The starting design was a 71-residue minibinder of three helices, set against the HTH-type transcriptional repressor YtrA from Bacillota. Its third helix lay across the target, with the other two touching the edges of the site.

Target sequence: MIVLDYSAKTPIFEQIKEQIIFLVQKGVFLPNVRLPSIRALAAQLGVNVNTVKHAYQVLEESDIIYSELGKGFFVAQNAADNKKVKGEALEVVRAAVSSALSMGVKKEELFNLIEALSENI

Starting design: QNLIDYIIKTVKKVMGSKNKKKALKLLYEIKRRLEEYARSNSSSEDKRNVRILILYISLQIAAFEEEIEEQ

Predicted structure:
Amino acid sequence: MIVLDYSAKTPIFEQIKEQIIFLVQKGVFLPNVRLPSIRALAAQLGVNVNTVKHAYQVLEESDIIYSELGKGFFVAQNAADNKKVKGEALEVVRAAVSSALSMGVKKEELFNLIEALSENI
Amino acid sequence: QNLIDYIIKTVKKVMGSKNKKKALKLLYEIKRRLEEYARSNSSSEDKRNVRILILYISLQIAAFEEEIEEQ
Repeated sequence: MIVLDYSAKTPIFEQIKEQIIFLVQKGVFLPNVRLPSIRALAAQLGVNVNTVKHAYQVLEESDIIYSELGKGFFVAQNAADNKKVKGEALEVVRAAVSSALSMGVKKEELFNLIEALSENI
Repeated sequence: QNLIDYIIKTVKKVMGSKNKKKALKLLYEIKRRLEEYARSNSSSEDKRNVRILILYISLQIAAFEEEIEEQ
């Protein structure tokens, strides 16, 4: 199965989660769009149902998707501008920057790195 | 990049087709071609982008098949 990188250290459910978040943030999935059922997606991806269930649970806990009883799963209204996801990403950056500064990295070096990364988007 | 935007635009156009059986066939064909591209000698960045596109089309196919079965 080429959809997922089974050689990566990142768990399969987390890869599914991250790829769905990317598609939402790129504007591919609009708010309130219905996602397939857990079973249907698991069949299409060729993965265990519990793997997709776990990915959907984490996405729901992060307010990226929501469920409606008897109707399935849907993209949340503010999924593209999700404060919880952004907050988690910024905390990782904060920790890395703090560590780099402790190791002697200068502020100007960090600015140059950000500029270089932003050019690659 | 441009490949992601192009493929998403193409898939959305196919999803808008009035003939759902033909649309589903086209979606499976696009998925198959993406899987072949990912197996070829492609860069690691291309492989990441292709994996995202395959997930996207898998989500669309799964939703389409469910919609058909519900009718």

All structures and outcomes here were predicted in silico, with binding judged from a model's scoring of the interface, and none was measured.

On helix 3, the binder's Ile52, Leu55, Tyr56 and Leu59 covered a hydrophobic patch that included the target's Phe22, Leu23, Phe29, Leu41 and Leu45. Farther along, binder Glu66 hydrogen-bonded to target Ser37. Helix 1 met the target's Lys26 and Val28, while helix 2 reached its Ile2 and Gln44.

## Variant 1

With R51E, L59N and A63M, predicted affinity fell sharply, and the binder could not be placed reliably. Binder Arg51 had lain against target Asp5, Leu59 against target Phe29, Pro36 and Leu41, and Ala63 against that same proline. Burying a polar asparagine or bringing two acids together could each be costly, but these effects were not separated.

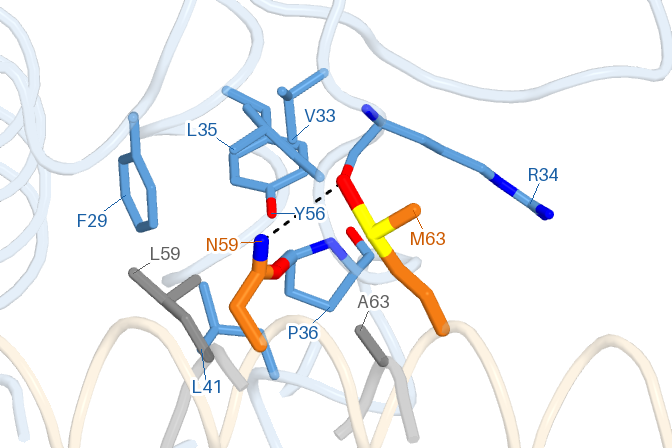
L59N and A63M near target Phe29, Pro36 and Leu41, with old side chains gray, new ones orange and target residues blue. Each close-up shows one of several predicted models, with close polar atoms joined by dashes; some don't hold up in repeat predictions, and the text doesn't count them.

## Variant 2

I54E underperformed the starting design in silico. The glutamate still lay against the target's Ile2 and Val3, probably poor neighbors for a charge. Elsewhere, contacts with target Ile2, Arg34 and Gln44 disappeared, and the substitution was dropped.

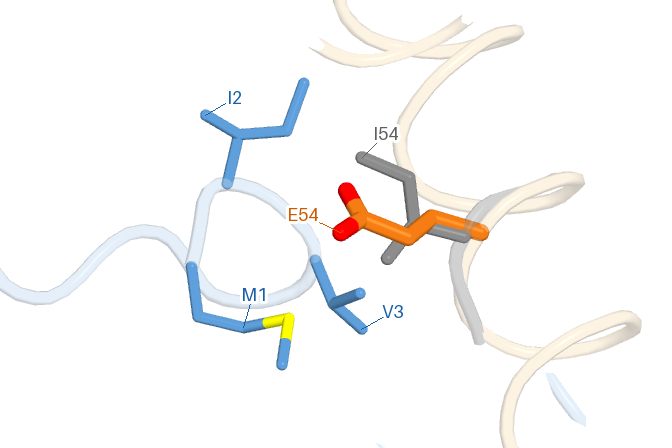
I54E beside target Met1, Ile2 and Val3.

## Variant 3

I4F raised predicted affinity, giving a new best design so far. On helix 1, isoleucine had rested against target Lys26; phenylalanine kept that contact and also reached target Phe22. The larger ring probably helped by covering more nonpolar surface.

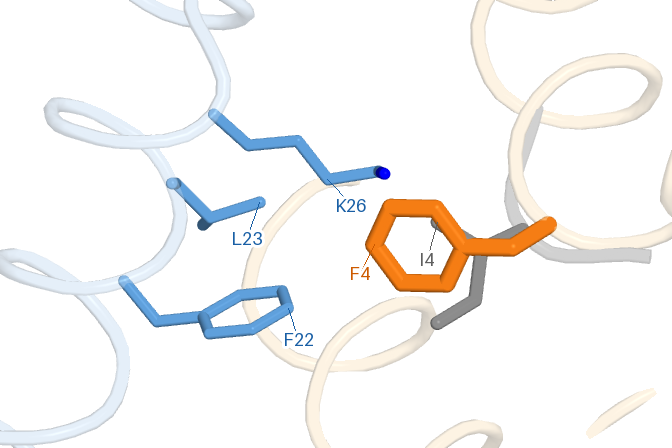
I4F with target Phe22, Leu23 and Lys26.

## Variant 4

Together, V14I, R48F, I52V and S58N outperformed variant 3 in silico, and all were carried forward. Binder Phe48 settled against target Phe22, which arginine had only grazed. Asn58 turned serine's faint contacts into a hydrogen bond with target Gln44 and packing against Leu45. Binder Val52 kept isoleucine's partners, and position 14 remained without a stable target contact. Either the aromatic pairing or the longer polar side chain might explain the gain.

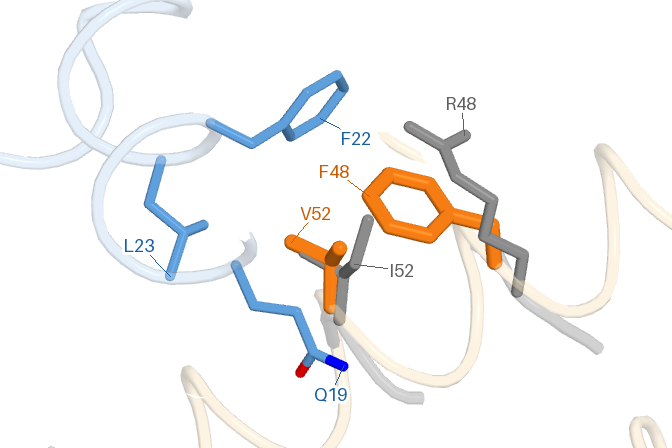
I52V and R48F with target Gln19, Phe22 and Leu23.

## Variant 5

L59F was inferior by the score to variant 4 and was discarded. The ring kept leucine's contacts with target Phe29, Pro36 and Leu41 and added Ile20 and Leu35, but binder Lys12 lost its hydrogen bond to the backbone of target Val28. Extra bulk in this central pocket may have shifted the binder, so touching more residues need not be an advantage.

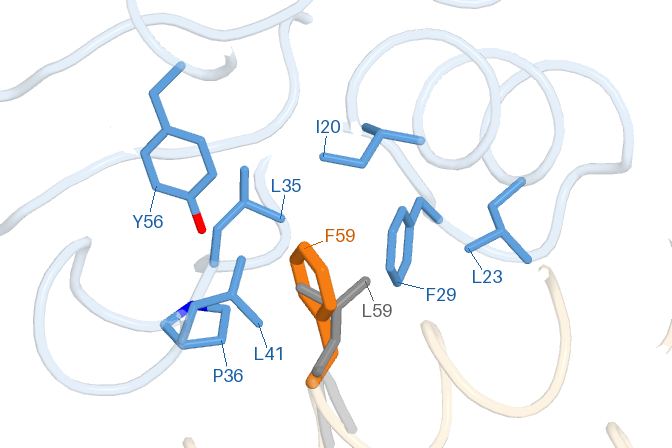
L59F among target Ile20, Phe29, Leu35, Pro36 and Leu41.

## Variant 6

E35Q left predicted affinity about level and was not kept. Acid and amide both lay against target Ile2, suggesting that this helix 2 contact did not depend on charge. Binder Ala62 lost touch with target Gln44 at no evident cost.

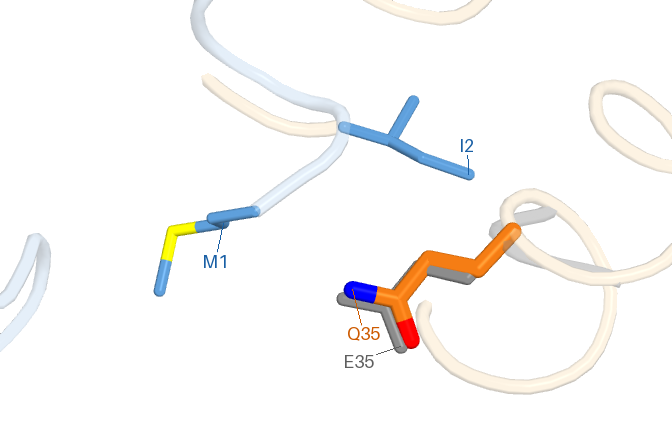
E35Q beside target Met1 and Ile2.

## Variant 7

The combination Q1N, F4V, Y28V and R39L was expected to hurt binding greatly and was rejected. Binder Val4 lost target Phe22 and, like Asn1, only brushed target Lys26. Val28 in the binder could not replace tyrosine's hydrogen bond to target Gln44, Leu39 made no lasting contact, and the Lys12 hydrogen bond vanished. Given variant 3, removing the ring at position 4 probably contributed.

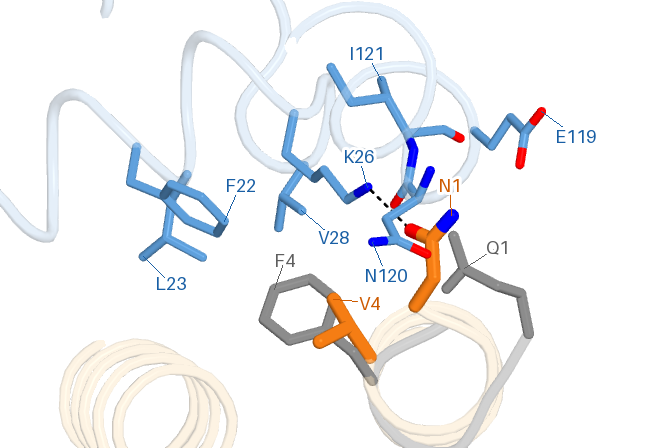
F4V and Q1N with target Phe22, Lys26 and Val28.

## Variant 8

I8L, E35L, L55V and E66Q badly underperformed variant 4 in silico, leaving no trustworthy bound structure. Binder Ile8 and Glu35 had touched target Val28 and Ile2, respectively. Leu55 had spanned target Val3, Gln19 and Leu45, and Glu66 had bonded to target Ser37 and its backbone. Valine may be too short, and neutral glutamine a weaker hydrogen-bond acceptor, though neither was tested alone.

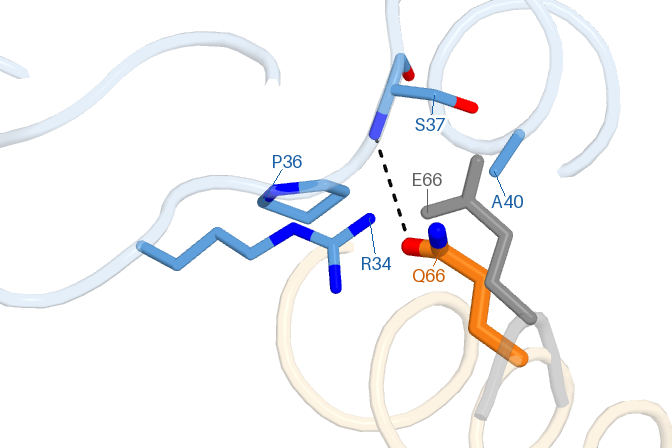
E66Q near target Pro36, Ser37 and Ala40.

## Variant 9

Predicted affinity dropped steeply with F4Y, R51Y and L55T, so none was kept. Binder Tyr4 held target Phe22 but lost Lys26, and Tyr51 gave up arginine's salt bridge to target Asp5 and its packing on Ile2 and Val3. Binder Thr55 hydrogen-bonded to target Gln19 but no longer reached Val3 or Leu45. The binder's Lys12 bond also went. One new polar contact apparently could not repay these losses.

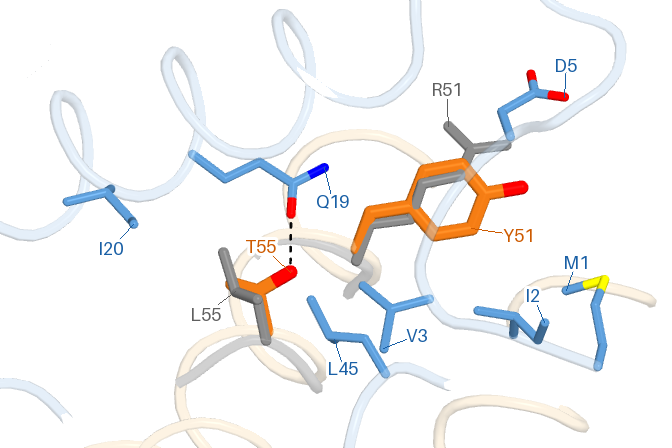
L55T and R51Y with target Val3, Asp5, Gln19 and Leu45.

## Variant 10

E65R made no clear difference by the score, and variant 4 remained the best design so far. Either side chain merely skimmed target Gln44, which may explain why reversing the charge mattered little. Binder Tyr28 lost its hydrogen bond to that glutamine without apparent penalty.

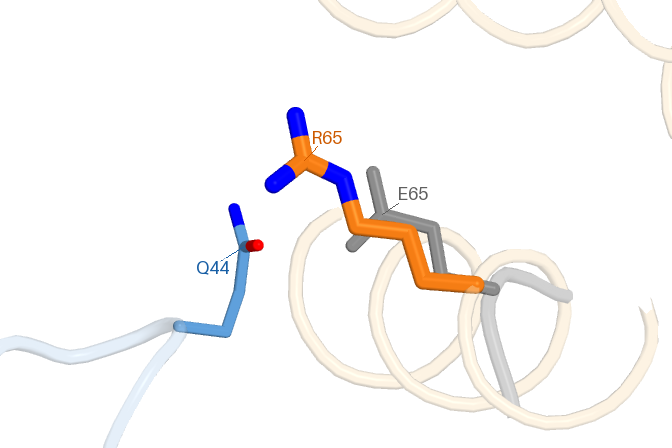
E65R beside target Gln44.

## Variant 11

Q1T, R51M, A62R and E66V were far inferior by the score and were dropped, with no dependable placement of the binder. Binder Gln1 had made no stable contact, whereas Arg51 had paired with target Asp5 and Ala62 had nestled against target Pro36, Ala40 and Gln44. Arginine may not fit alanine's space, and a valine side chain cannot reproduce glutamate's hydrogen bonds to target Ser37.

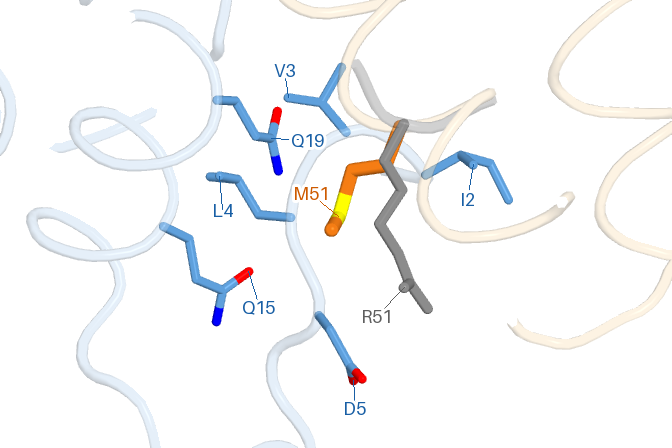
R51M, with the variant laid onto the earlier design's pose, near target Ile2, Val3 and Asp5.

## Variant 12

F48Y, R51Q, I54V and E70N roughly matched variant 4 in silico and were not adopted. Binder Tyr48 touched target Gln19 as well as Phe22, Val54 kept target Val3, and Asn70 lost a marginal contact with target Arg34. Binder Gln51 retained only target Ile2, suggesting that arginine's salt bridge was dispensable, unless another substitution compensated.

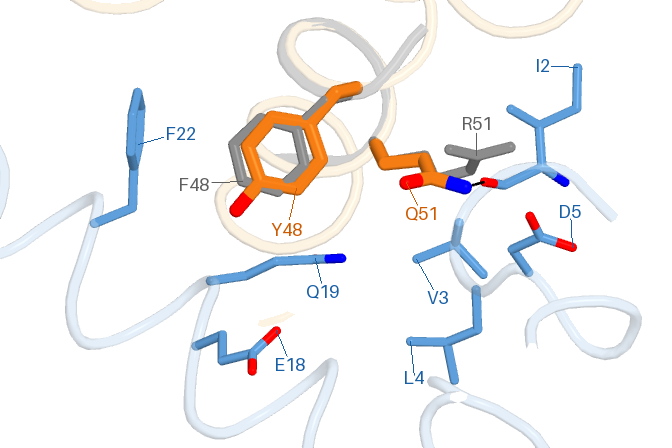
R51Q and F48Y with target Ile2, Asp5, Gln19 and Phe22.

## Variant 13

With N49E, R51Q and E65K, predicted affinity rose, and this became the best design so far. Binder Lys65 hydrogen-bonded to target Gln44, which glutamate had only skimmed. Gln51 made just glancing contacts, but binder Lys47 took over the salt bridge to target Asp5, and Phe48 gained target Gln19. Position 49 still hardly touched target Phe22. The benefit could have come from the new hydrogen bond, the rearranged neighbors or both.

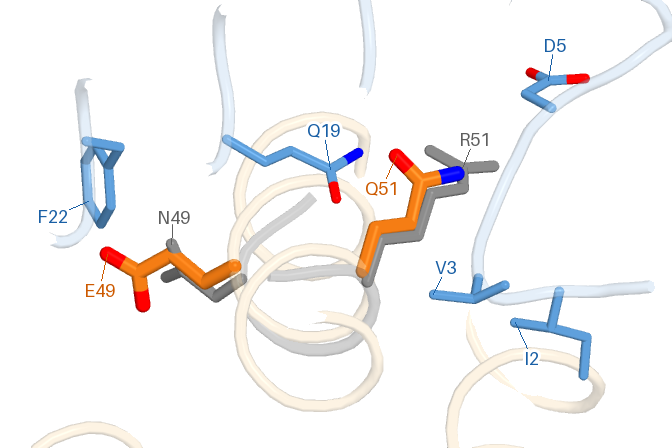
R51Q and N49E near target Asp5, Gln19 and Phe22.

## Variant 14

I7T, K31L, N58S and L59I were expected neither to help nor to hurt overall, so variant 13 stood. Binder Ile59 kept leucine's partners and added target Ile20, while Ser58 gave up the hydrogen bond to target Gln44. Positions 7 and 31 had little or no target contact before or after. The asparagine's bond therefore seemed nonessential, although opposing effects may have cancelled.

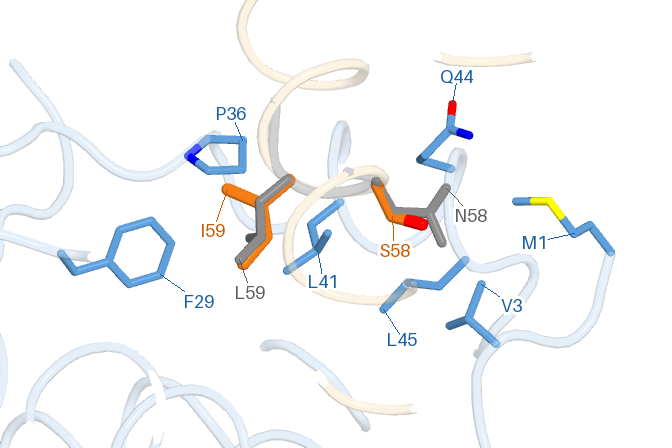
L59I and N58S with target Phe29, Leu41, Gln44 and Leu45.

## Variant 15

K47Q, F48W, V52A and I61P sent predicted affinity far below that of variant 13, and no convincing complex emerged. Binder Lys47 had paired with target Asp5, Phe48 and Val52 had covered target Gln19 and Phe22, and Ile61 had touched target Gln44. Proline, which lacks the backbone hydrogen that helices rely on, may have distorted helix 3. The lost charge and altered packing were also possible causes.

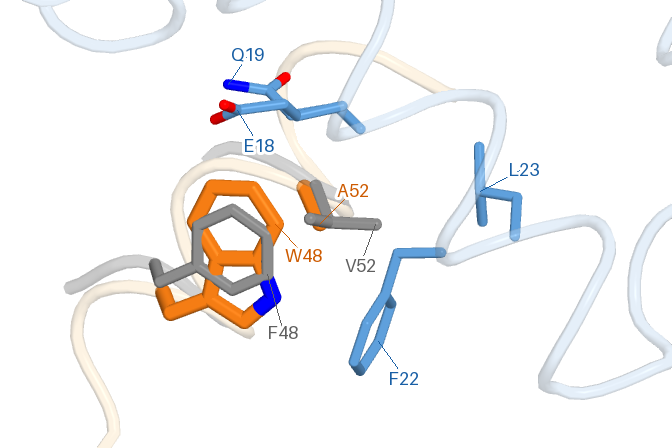
F48W and V52A, overlaid on the earlier design's pose, near target Gln19, Phe22 and Leu23.

## Variant 16

By the score, E45G, I61M and E70A changed little, and they were left behind. Binder Met61 loosened isoleucine's contact with target Gln44, Ala70 lost a faint one with target Arg34, and position 45 had no stable partner either way. These positions appeared peripheral.

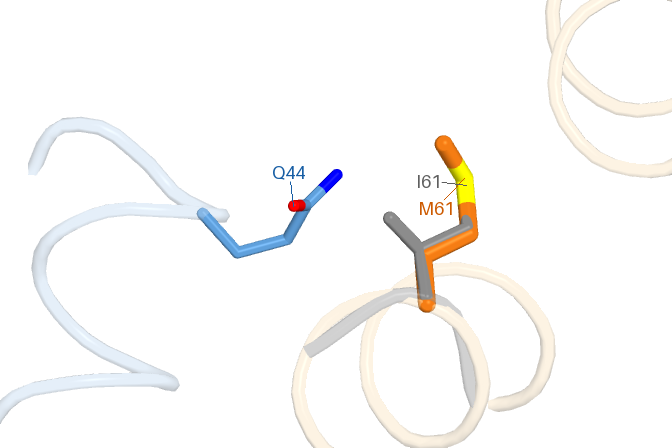
I61M beside target Gln44.

## Variant 17

F4Y, A62T and E66W underperformed heavily in silico and were discarded; the binder's position became uncertain. Its Phe4 had touched target Phe22, Lys26 and Val28, where an added hydroxyl might be awkward. Threonine may have crowded target Pro36 and Ala40, and tryptophan could not accept glutamate's hydrogen bonds from target Ser37. No single cause could be assigned.

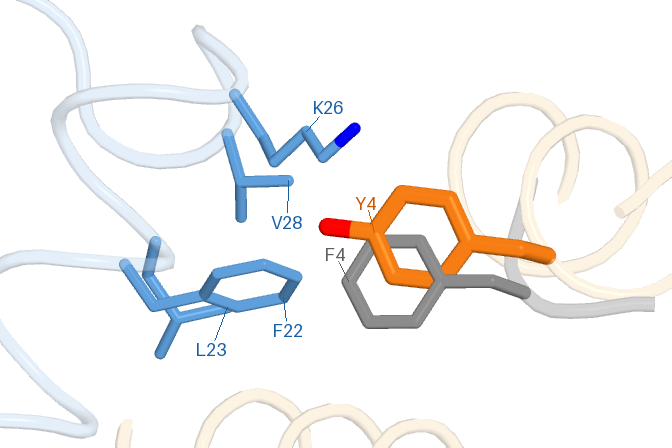
F4Y with target Phe22, Lys26 and Val28.

## Variant 18

L59I alone left predicted affinity essentially unchanged and was not retained. Like leucine, isoleucine contacted target Phe29, Pro36 and Leu41, although binder Arg39 slipped off target Ile2. The pocket seemed to accept either of these equally sized aliphatic side chains.

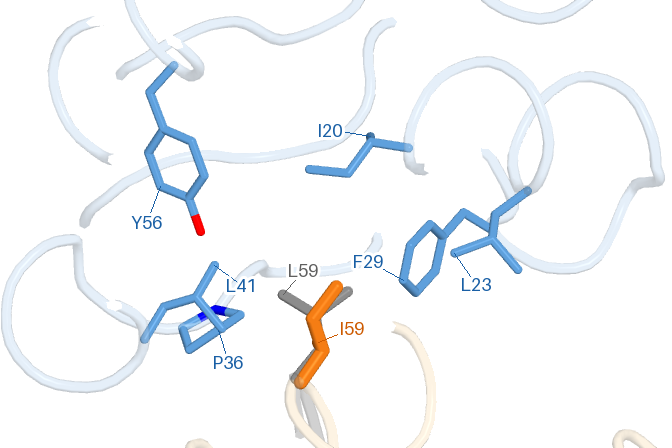
L59I among target Phe29, Pro36 and Leu41.

## Variant 19

A large fall in predicted affinity followed D5E, V52K, L59M and A62V, which gave no reliable binding mode and were rejected. Binder Asp5 had scarcely touched target Lys26, but Val52 had sat against target Gln19, Phe22 and Leu23, where lysine's charge might be buried. Methionine at 59 and valine at 62 could also have disturbed the fit around target Pro36.

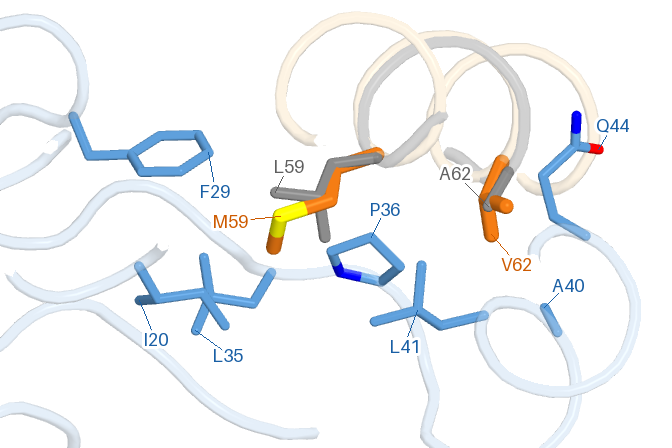
L59M and A62V with target Phe29, Pro36, Ala40 and Leu41.

## The final design

Variant 13 was best overall and far superior to the start by the score. It carried I4F, V14I, R48F, N49E, R51Q, I52V, S58N and E65K.

Final sequence: QNLFDYIIKTVKKIMGSKNKKKALKLLYEIKRRLEEYARSNSSSEDKFEVQVLILYINLQIAAFKEEIEEQ

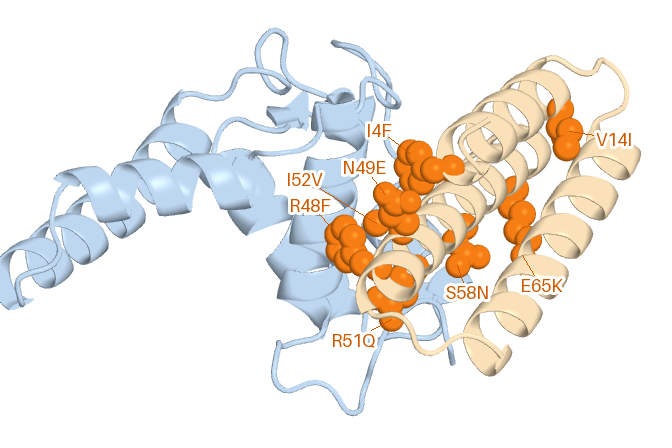
The whole final complex, with the target pale blue, the binder pale orange and side chains that differ from the start as orange spheres.

The predictions favored an unbroken helix 3 with a hydrophobic face: binder Val52, Leu55, Tyr56 and Leu59 over the target's Phe22, Leu23, Phe29, Pro36, Leu41 and Leu45. Position 59 suited leucine or isoleucine better than phenylalanine. Phenylalanine at binder position 4, reaching target Phe22, was the only gain isolated by a single substitution; a ring at 48 met the same residue and may also have helped.

Around this core, the favored design had a small Ala62 against target Pro36 and Ala40, Glu66 bonded to target Ser37, Lys47 paired with target Asp5, and Lys12 bonded to the backbone of target Val28. Binder Asn58 and Lys65 supplied hydrogen bonds to target Gln44, though individual bonds to that residue seemed expendable.

The predictions argued against an acid at binder position 54. Less certainly, because the substitutions came in groups, they also disfavored charged or polar residues at 52, 55 and 59, a shorter side chain at 55, a larger one at 62, replacement of Phe4 or Glu66, and proline within helix 3.